The target is PTS sugar transporter subunit IIB from Bacillota: MKILLVCAGGMSTSILMNKMKKYWASIEVPLDVEAVGLAEYNEHYQDFDVILIGPQVSYRQSMIEKETGKPCAAINSTDYALGNCDRIYEQVKTLYEEMENA

The starting binder is a nanobody, numbered sequentially along its chain: EVQLVESGGGLVQPGRSLTLSCAASGFAFRVAWVGWYRQAPGKQRELVAAISRVSIMYADSVKGRFTISRDNAKNSIYLQMNSLRPEDTALYYCAAFIVREGKLYWGQGTQVTVSS

Here is the predicted structure of the unmutated complex.
Amino acid sequence: MKILLVCAGGMSTSILMNKMKKYWASIEVPLDVEAVGLAEYNEHYQDFDVILIGPQVSYRQSMIEKETGKPCAAINSTDYALGNCDRIYEQVKTLYEEMENA
Amino acid sequence: EVQLVESGGGLVQPGRSLTLSCAASGFAFRVAWVGWYRQAPGKQRELVAAISRVSIMYADSVKGRFTISRDNAKNSIYLQMNSLRPEDTALYYCAAFIVREGKLYWGQGTQVTVSS
Repeated sequence: MKILLVCAGGMSTSILMNKMKKYWASIEVPLDVEAVGLAEYNEHYQDFDVILIGPQVSYRQSMIEKETGKPCAAINSTDYALGNCDRIYEQVKTLYEEMENA
Repeated sequence: EVQLVESGGGLVQPGRSLTLSCAASGFAFRVAWVGWYRQAPGKQRELVAAISRVSIMYADSVKGRFTISRDNAKNSIYLQMNSLRPEDTALYYCAAFIVREGKLYWGQGTQVTVSS
């Protein structure tokens, strides 16, 4: 899976991405996840399957969807902060279902 | 029924090429995430290459040597393996991510052996 994470950045983003890599590895699904800011996602989104949006920038979800044409989901602040990868994985599955049905 | 059938494996000398094929059925192939994994004796199964509708991934060990491609009309994926090395020796599996199952489905595998 190739996932673009649009976020505000920081240490919690790095921690979450590492937890996601470990979680996907445990189920044998490959993950390539990159984090970018609001100024940068327009440069890189085309090669990614789906977009996850950090809670601090979730107000931009509709614009990101329109500009990229990619399936997008906002991660709530609790799941983001705690790295609840089982819940984030369910969001990603829903995005892949949307992509398959489009 | 989900079916994945690999072919094209064999014994080859180092530096030579092989093309693996995987015929797929029983799922929405055009939009599915599909790929090639390999497992060498005594090692964990690892990703080699994967392709979705919009993206391609390669393991670092095969970048520049292997090419994944997809033919949606034939419901098939291919792995072109160039500049083969002894460390590429493995059982190669075709895999598909089936969203409704939340997991990968696996073919039976095709053996690739690279030795002089």

All structures and binding effects described here are computed rather than measured.

## Candidate 1: four CDR positions

In this binder, A32->V/S52->G/R53->K/L104->F is predicted to reduce binding. In the parent sequence, meaning the best design so far, S52 hydrogen-bonds to target D49 and L104 rests on target E28 and V29, while A32 and R53 make little contact. The candidate cannot be placed reliably on the target, so its new contacts are unknown and no single change can be blamed.

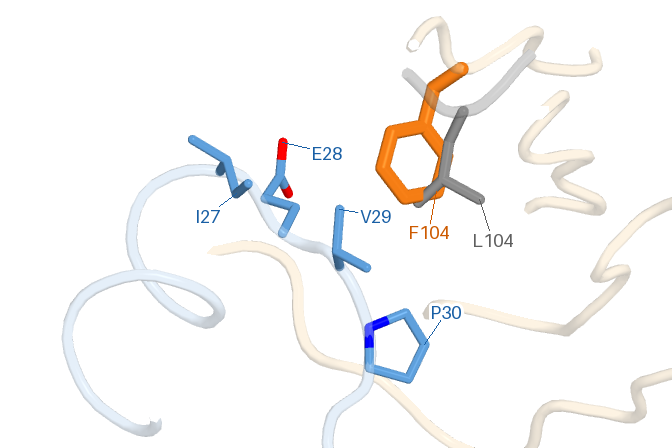
L104->F beside target I27, E28, V29 and P30, with the old side chain gray, the new one orange and target residues blue. Here and below, any dashes link polar atoms that lie close in one sampled model; a bond that most other predictions lack is treated as absent in the text.

## Candidate 2: position 56

In the I56->W variant, predicted recognition of the target is poorer. Binder I56, in CDR2, only grazes target K2. Tryptophan may be too bulky for this part of the loop, but there is no dependable model of the complex to confirm it.

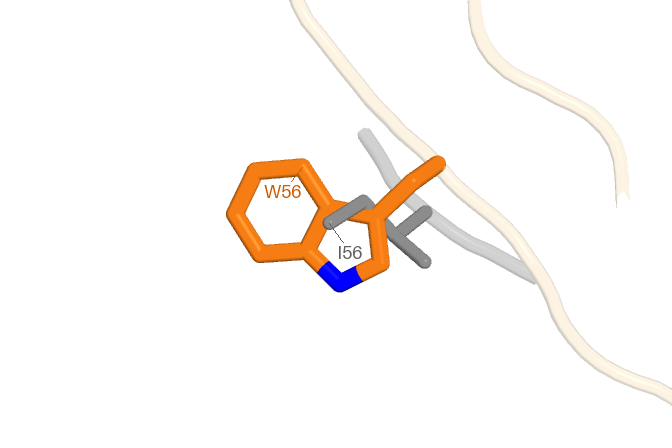
I56->W, with no target residue close enough to be drawn.

## Candidate 3: positions 32 and 53

With A32->K/R53->Y in place, the binder is expected to underperform the parent sequence. A32 in CDR1 has no stable partner, and R53 in CDR2 just reaches target M99. The candidate's binding mode is uncertain, and these sparse contacts do not explain the decline.

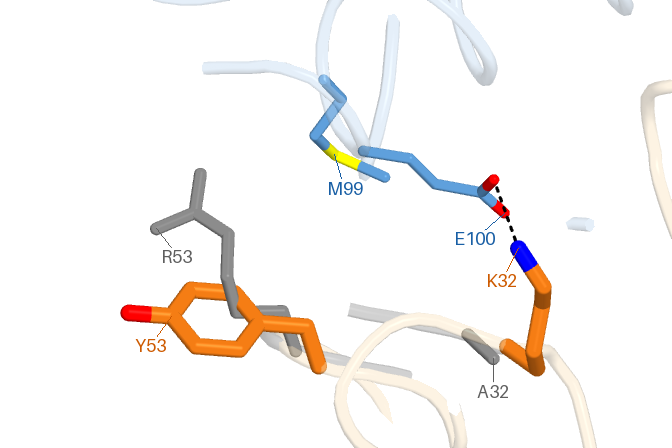
R53->Y and A32->K with target M99 and E100.

## Candidate 4: CDR2 and position 102

The combination R53->L/V54->A/M57->E/G102->K reduces computed binding. In the parent sequence, V54 lies against target D49, M57 against target K2 and D32, and the backbone of G102 hydrogen-bonds to target Y89. A glutamate near target D32 could be repelled, although four changes and an unresolved complex leave this conjectural.

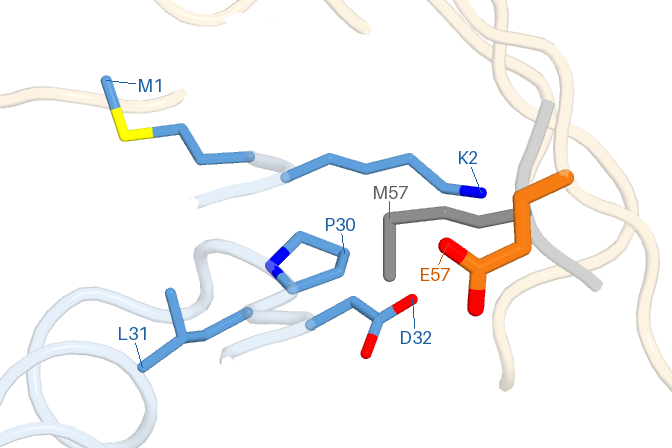
M57->E among target M1, K2, P30 and D32.

## Candidate 5: positions 52, 53, 55 and 102

Modelled recognition is weaker in the S52->G/R53->L/S55->M/G102->L variant. Both CDR2 serines of the parent sequence hydrogen-bond to target D49, and neither replacement has a hydroxyl. Losing both may leave that carboxylate short of partners, though the new contacts cannot be assigned.

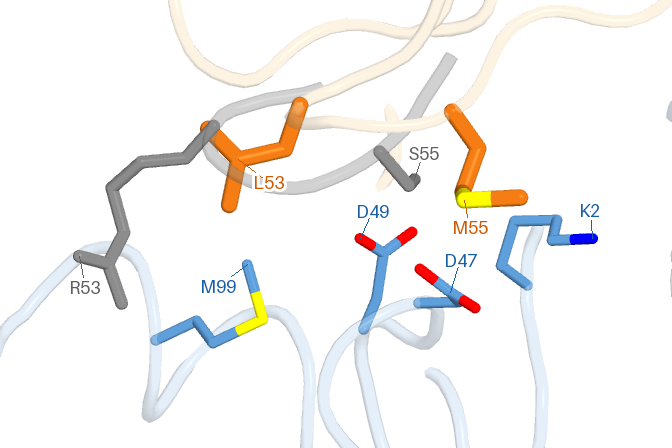
S55->M and R53->L with target K2, D47, D49 and M99.

## Candidate 6: positions 52 and 104

Carrying S52->D/L104->T, the binder is predicted to fall behind the parent sequence. Aspartate puts a negative charge where serine bonds to target D49, and threonine offers less nonpolar surface to target E28 and V29. Either could hurt, but no trustworthy structure emerges. The starting design remains the parent sequence.

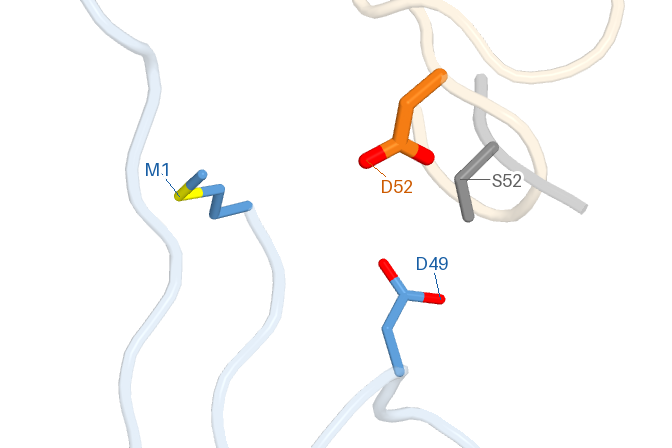
S52->D beside target M1 and D49.

## Candidate 7: positions 28, 53, 54 and 104

In this binder, A28->T/R53->L/V54->A/L104->V boosts predicted binding. Where R53 only brushes target M99, L53 settles against target Y96 and M99, a surface suited to a nonpolar side chain. The backbones of binder L53, A54 and S55 now hydrogen-bond to target D49. In CDR1, T28 gains contact with target E100, and R30 bonds to the backbone of target M99.

These gains seem to outweigh a looser CDR3, where V104 only skims the target and V99 leaves target E97 and E100. No change is isolated, and the same changes at 53 and 54 occur in candidate 4, so context evidently matters. All four are carried forward.

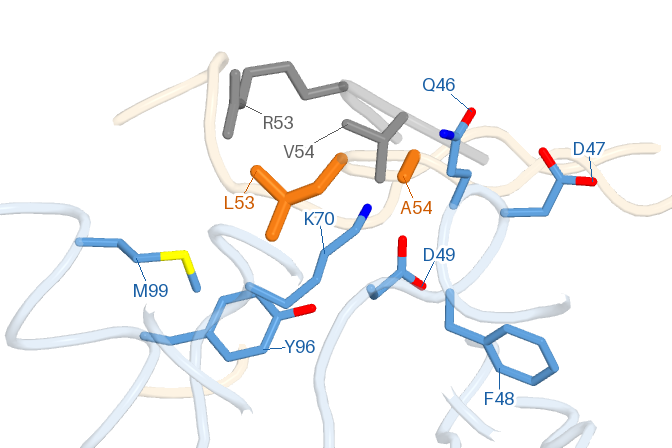
V54->A and R53->L with target D47, D49, Y96 and M99.

## Candidate 8: position 52

In the S52->G variant, computed recognition is far better. By now binder S52 only lightly touches target D49 and Y96. Glycine keeps a faint contact with the aspartate, and binder V99 loses target K93, so the contacts do not explain the gain. Glycine may give CDR2 the room or flexibility to hold target D49 through its backbone, a benefit that could be absent or masked in candidates 1 and 5. The change is retained.

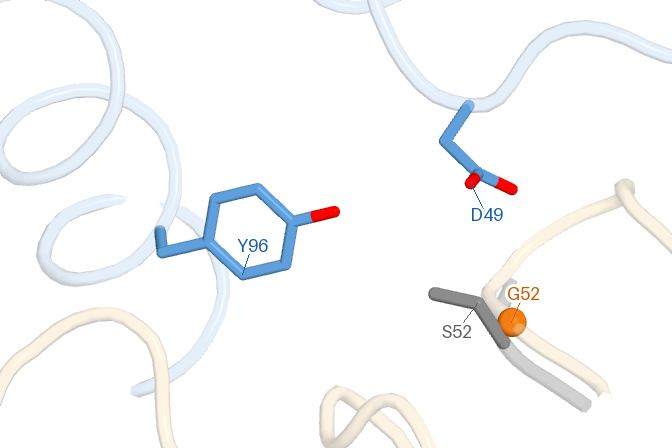
S52->G near target D49 and Y96.

## Candidate 9: position 54

With A54->R in place, the binder is expected to fall far short of the parent sequence. The backbone bond to target D49 survives, but arginine brings a positive charge close to target K70, and binder L53 loses its packing against target D49 and Y96. Repulsion plausibly unseats this part of CDR2.

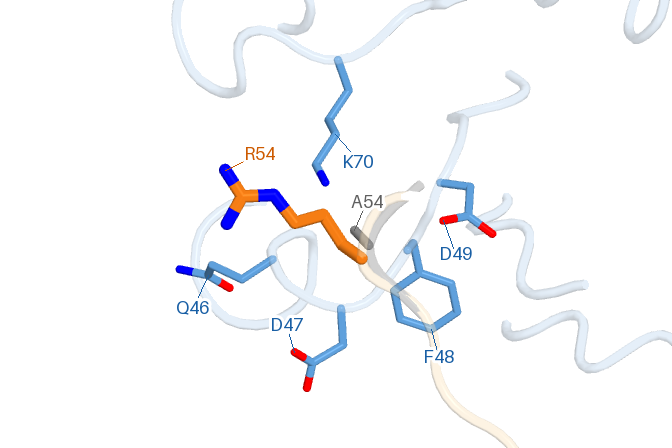
A54->R beside target Q46, D47, D49 and K70.

## Candidate 10: positions 31 and 97

The pair V31->F/F97->L lowers predicted binding. In CDR3, F97 spans target I27, V29 and Y89, whereas the smaller leucine reaches only target V29. In CDR1, F31 trades target Y96 for M99, and the neighbouring T28 and R30 lose their contacts. An underfilled hydrophobic patch, a displaced CDR1 or both could be responsible.

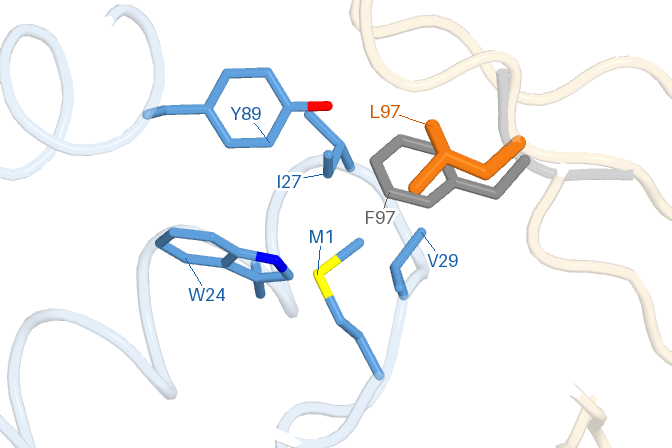
F97->L among target W24, I27, V29 and Y89.

## Candidate 11: positions 97 and 102

Modelled recognition is much poorer in the F97->Y/G102->L variant. Binder Y97 hydrogen-bonds to target Y89 but gives up target I27, while L102 presses on target Y89, which glycine scarcely touches. Framework Y37 and R45 lose their hydrogen bond and salt bridge to target E28, suggesting that the new CDR3 contacts shift the binder off this anchor.

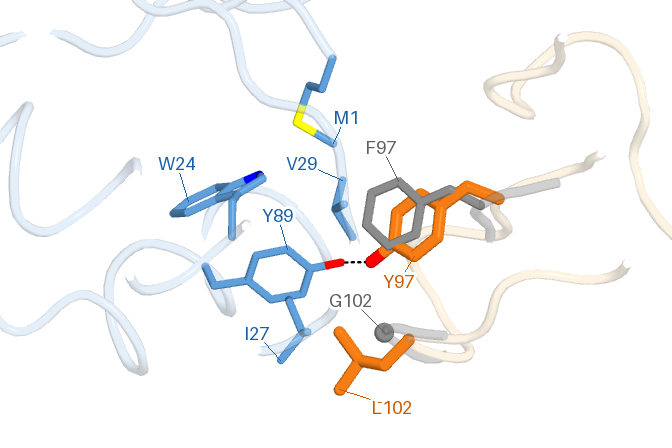
F97->Y and G102->L with target I27, V29 and Y89.

## Candidate 12: position 100

With R100->K, the binder is predicted to match the parent sequence. Lysine preserves this CDR3 position's salt bridge to target E100 and its contact with target E97, as the shared positive charge would suggest. An added contact with target K93 and a hydrogen bond from binder T28 to target E100 bring no clear advantage, and arginine stays.

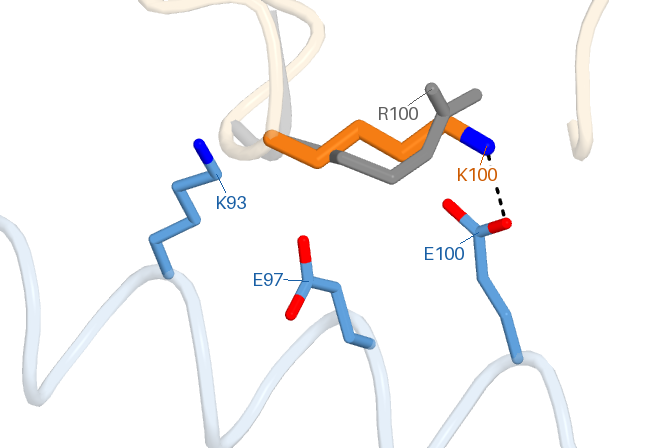
R100->K near target K93, E97 and E100.

## Candidate 13: position 33

In this binder, W33->Y weakens computed binding. The CDR1 tryptophan covers target M1 and P30. Tyrosine touches target M1 and V29 and bonds to the backbone of the former, but it leaves target P30, and binder M57 loses target M1. The broad indole surface appears to be worth more here than the new hydrogen bond.

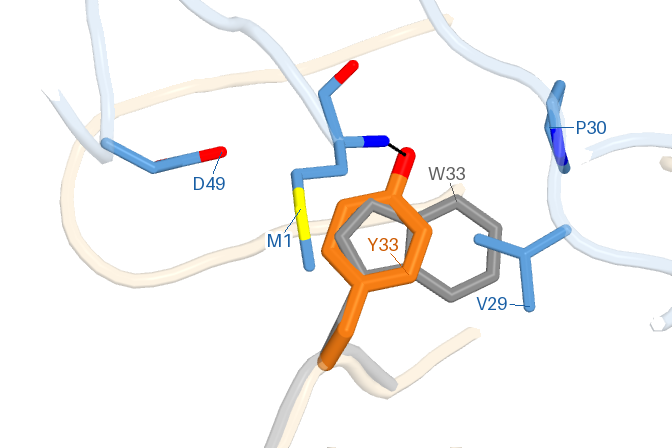
W33->Y beside target M1, V29 and P30.

## Candidate 14: positions 53, 55, 99 and 100

In the L53->H/S55->Y/V99->K/R100->H variant, predicted recognition is far poorer. The changes replace the nonpolar residues facing target V92, Y96 and M99, the serine bonded to target D49 and the arginine paired with target E100. Lysine seems ill suited to that nonpolar surface, but without a credible complex the cause remains open.

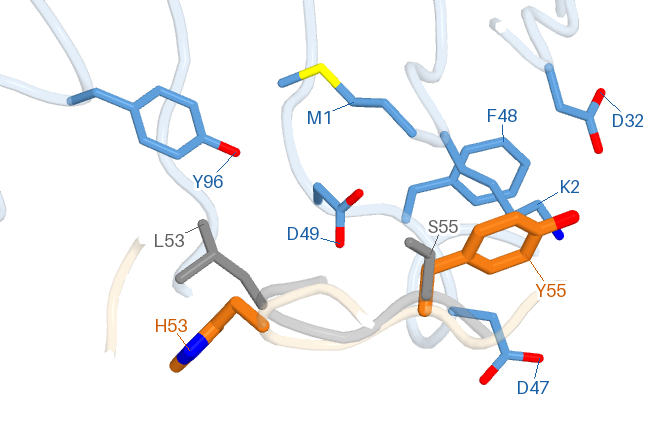
S55->Y and L53->H, laid onto the pose of the parent sequence, with target K2, D49 and Y96.

## Candidate 15: positions 100 and 102

With R100->S/G102->K in place, the binder is expected to outbind the parent sequence. S100 replaces the salt bridge to target E100 with a hydrogen bond. Where glycine makes only glancing contact, K102 lies along target Y23 and Y89 and hydrogen-bonds to the former, and binder F97 gains target W24.

Lysine's long aliphatic stem and polar tip plausibly suit these tyrosines. However, it is not tested alone and does not rescue candidate 4, so the credit belongs to the pair. Both changes are carried forward.

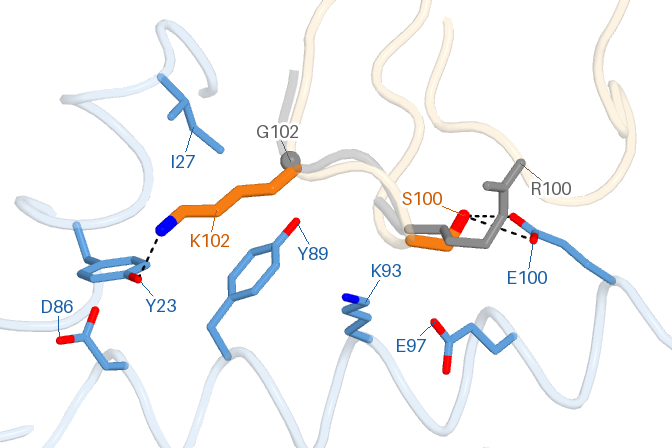
R100->S and G102->K with target Y23, Y89 and E100.

## Candidate 16: positions 52 and 99

The pair G52->K/V99->M sharply reduces modelled binding. Unlike glycine, K52 reaches target Y96 and forms a salt bridge with target E100. The new methionine keeps the backbone bond to target Y89 but exchanges target V92 for M1 and K93. Meanwhile binder T28, R30 and V31 lose their respective holds on target E100, M99 and Y96, so the larger side chains may gain their contacts at the expense of CDR1.

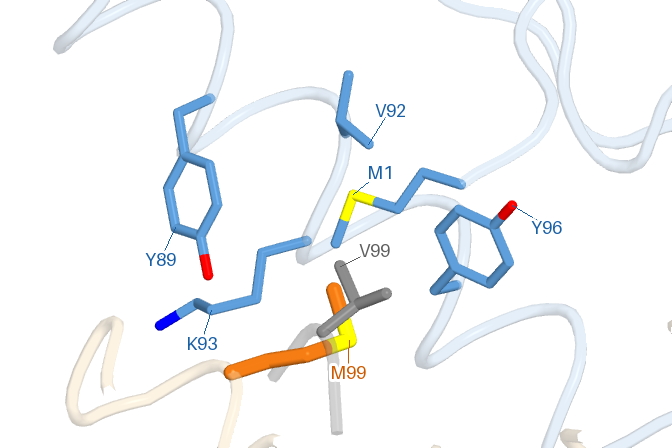
V99->M among target M1, Y89, V92, K93 and Y96.

## Candidate 17: positions 28, 53, 98 and 102

Predicted recognition is much weaker in the T28->R/L53->W/I98->S/K102->L variant. In the parent sequence, T28 contacts target E100, which I98 hardly reaches. Tryptophan may overfill the space L53 occupies beside target Y96 and M99, and leucine cannot reproduce the hydrogen bond from K102 to target Y23. The candidate's placement is too uncertain to test either idea, and the parent sequence stands.

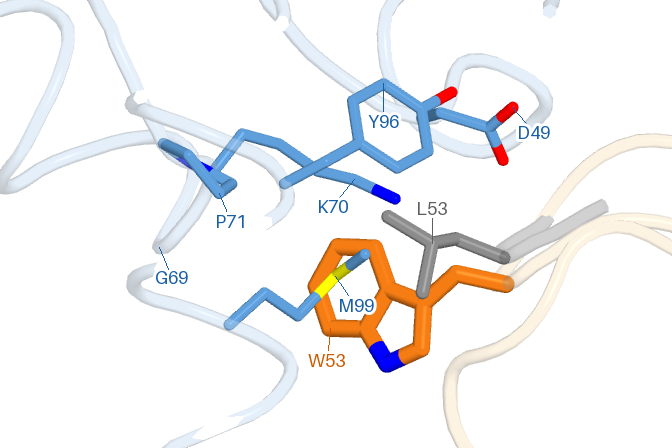
L53->W near target D49, K70, P71, Y96 and M99.

## The best design and what the target favors

Candidate 15 is the best overall and is predicted to bind far better than the starting design. It carries A28->T/S52->G/R53->L/V54->A/R100->S/G102->K/L104->V.

Its sequence is: EVQLVESGGGLVQPGRSLTLSCAASGFTFRVAWVGWYRQAPGKQRELVAAIGLASIMYADSVKGRFTISRDNAKNSIYLQMNSLRPEDTALYYCAAFIVSEKKVYWGQGTQVTVSS

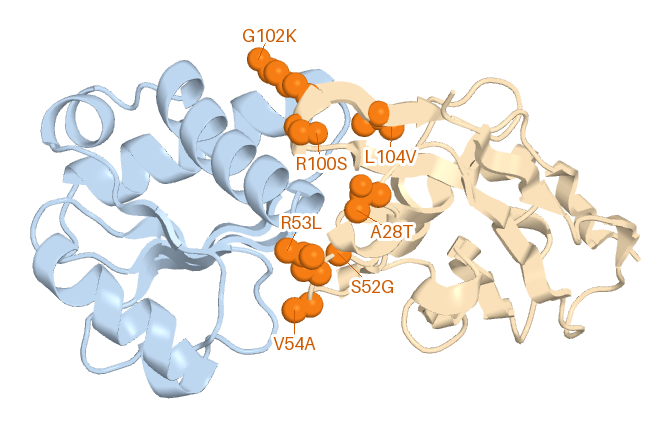
The final complex, with the target pale blue, the binder pale orange and side chains that differ from the start as orange spheres.

The predictions favor a compact CDR2 that holds target D49 through its backbone and the S55 hydroxyl, with glycine at 52, a small residue at 54 and leucine at 53 against target Y96 and M99. They also favor broad nonpolar rings, with binder W33 over target M1, V29 and P30, and binder F97 among target W24, I27, V29 and Y89.

Elsewhere in CDR3, the preferred set is valine at 99 against target V92 and Y96, a polar partner for target E100 at 100, and lysine at 102 along target Y23 and Y89. In CDR1, T28, R30 and V31 hold the target helix around M99 and E100, while framework Y37 and R45 anchor target E28. Several of these preferences rest on grouped changes or on contacts alone.

The predictions argue against arginine at binder position 54, near target K70, and against tyrosine at 33. With less certainty, they disfavor charged residues at 52, aromatic residues at 53, bulky residues at 55, and smaller or more polar residues at 97. A new hydrogen bond or salt bridge is expected to be a poor trade when it disturbs the aromatic packing, the CDR1 contacts or the framework anchor.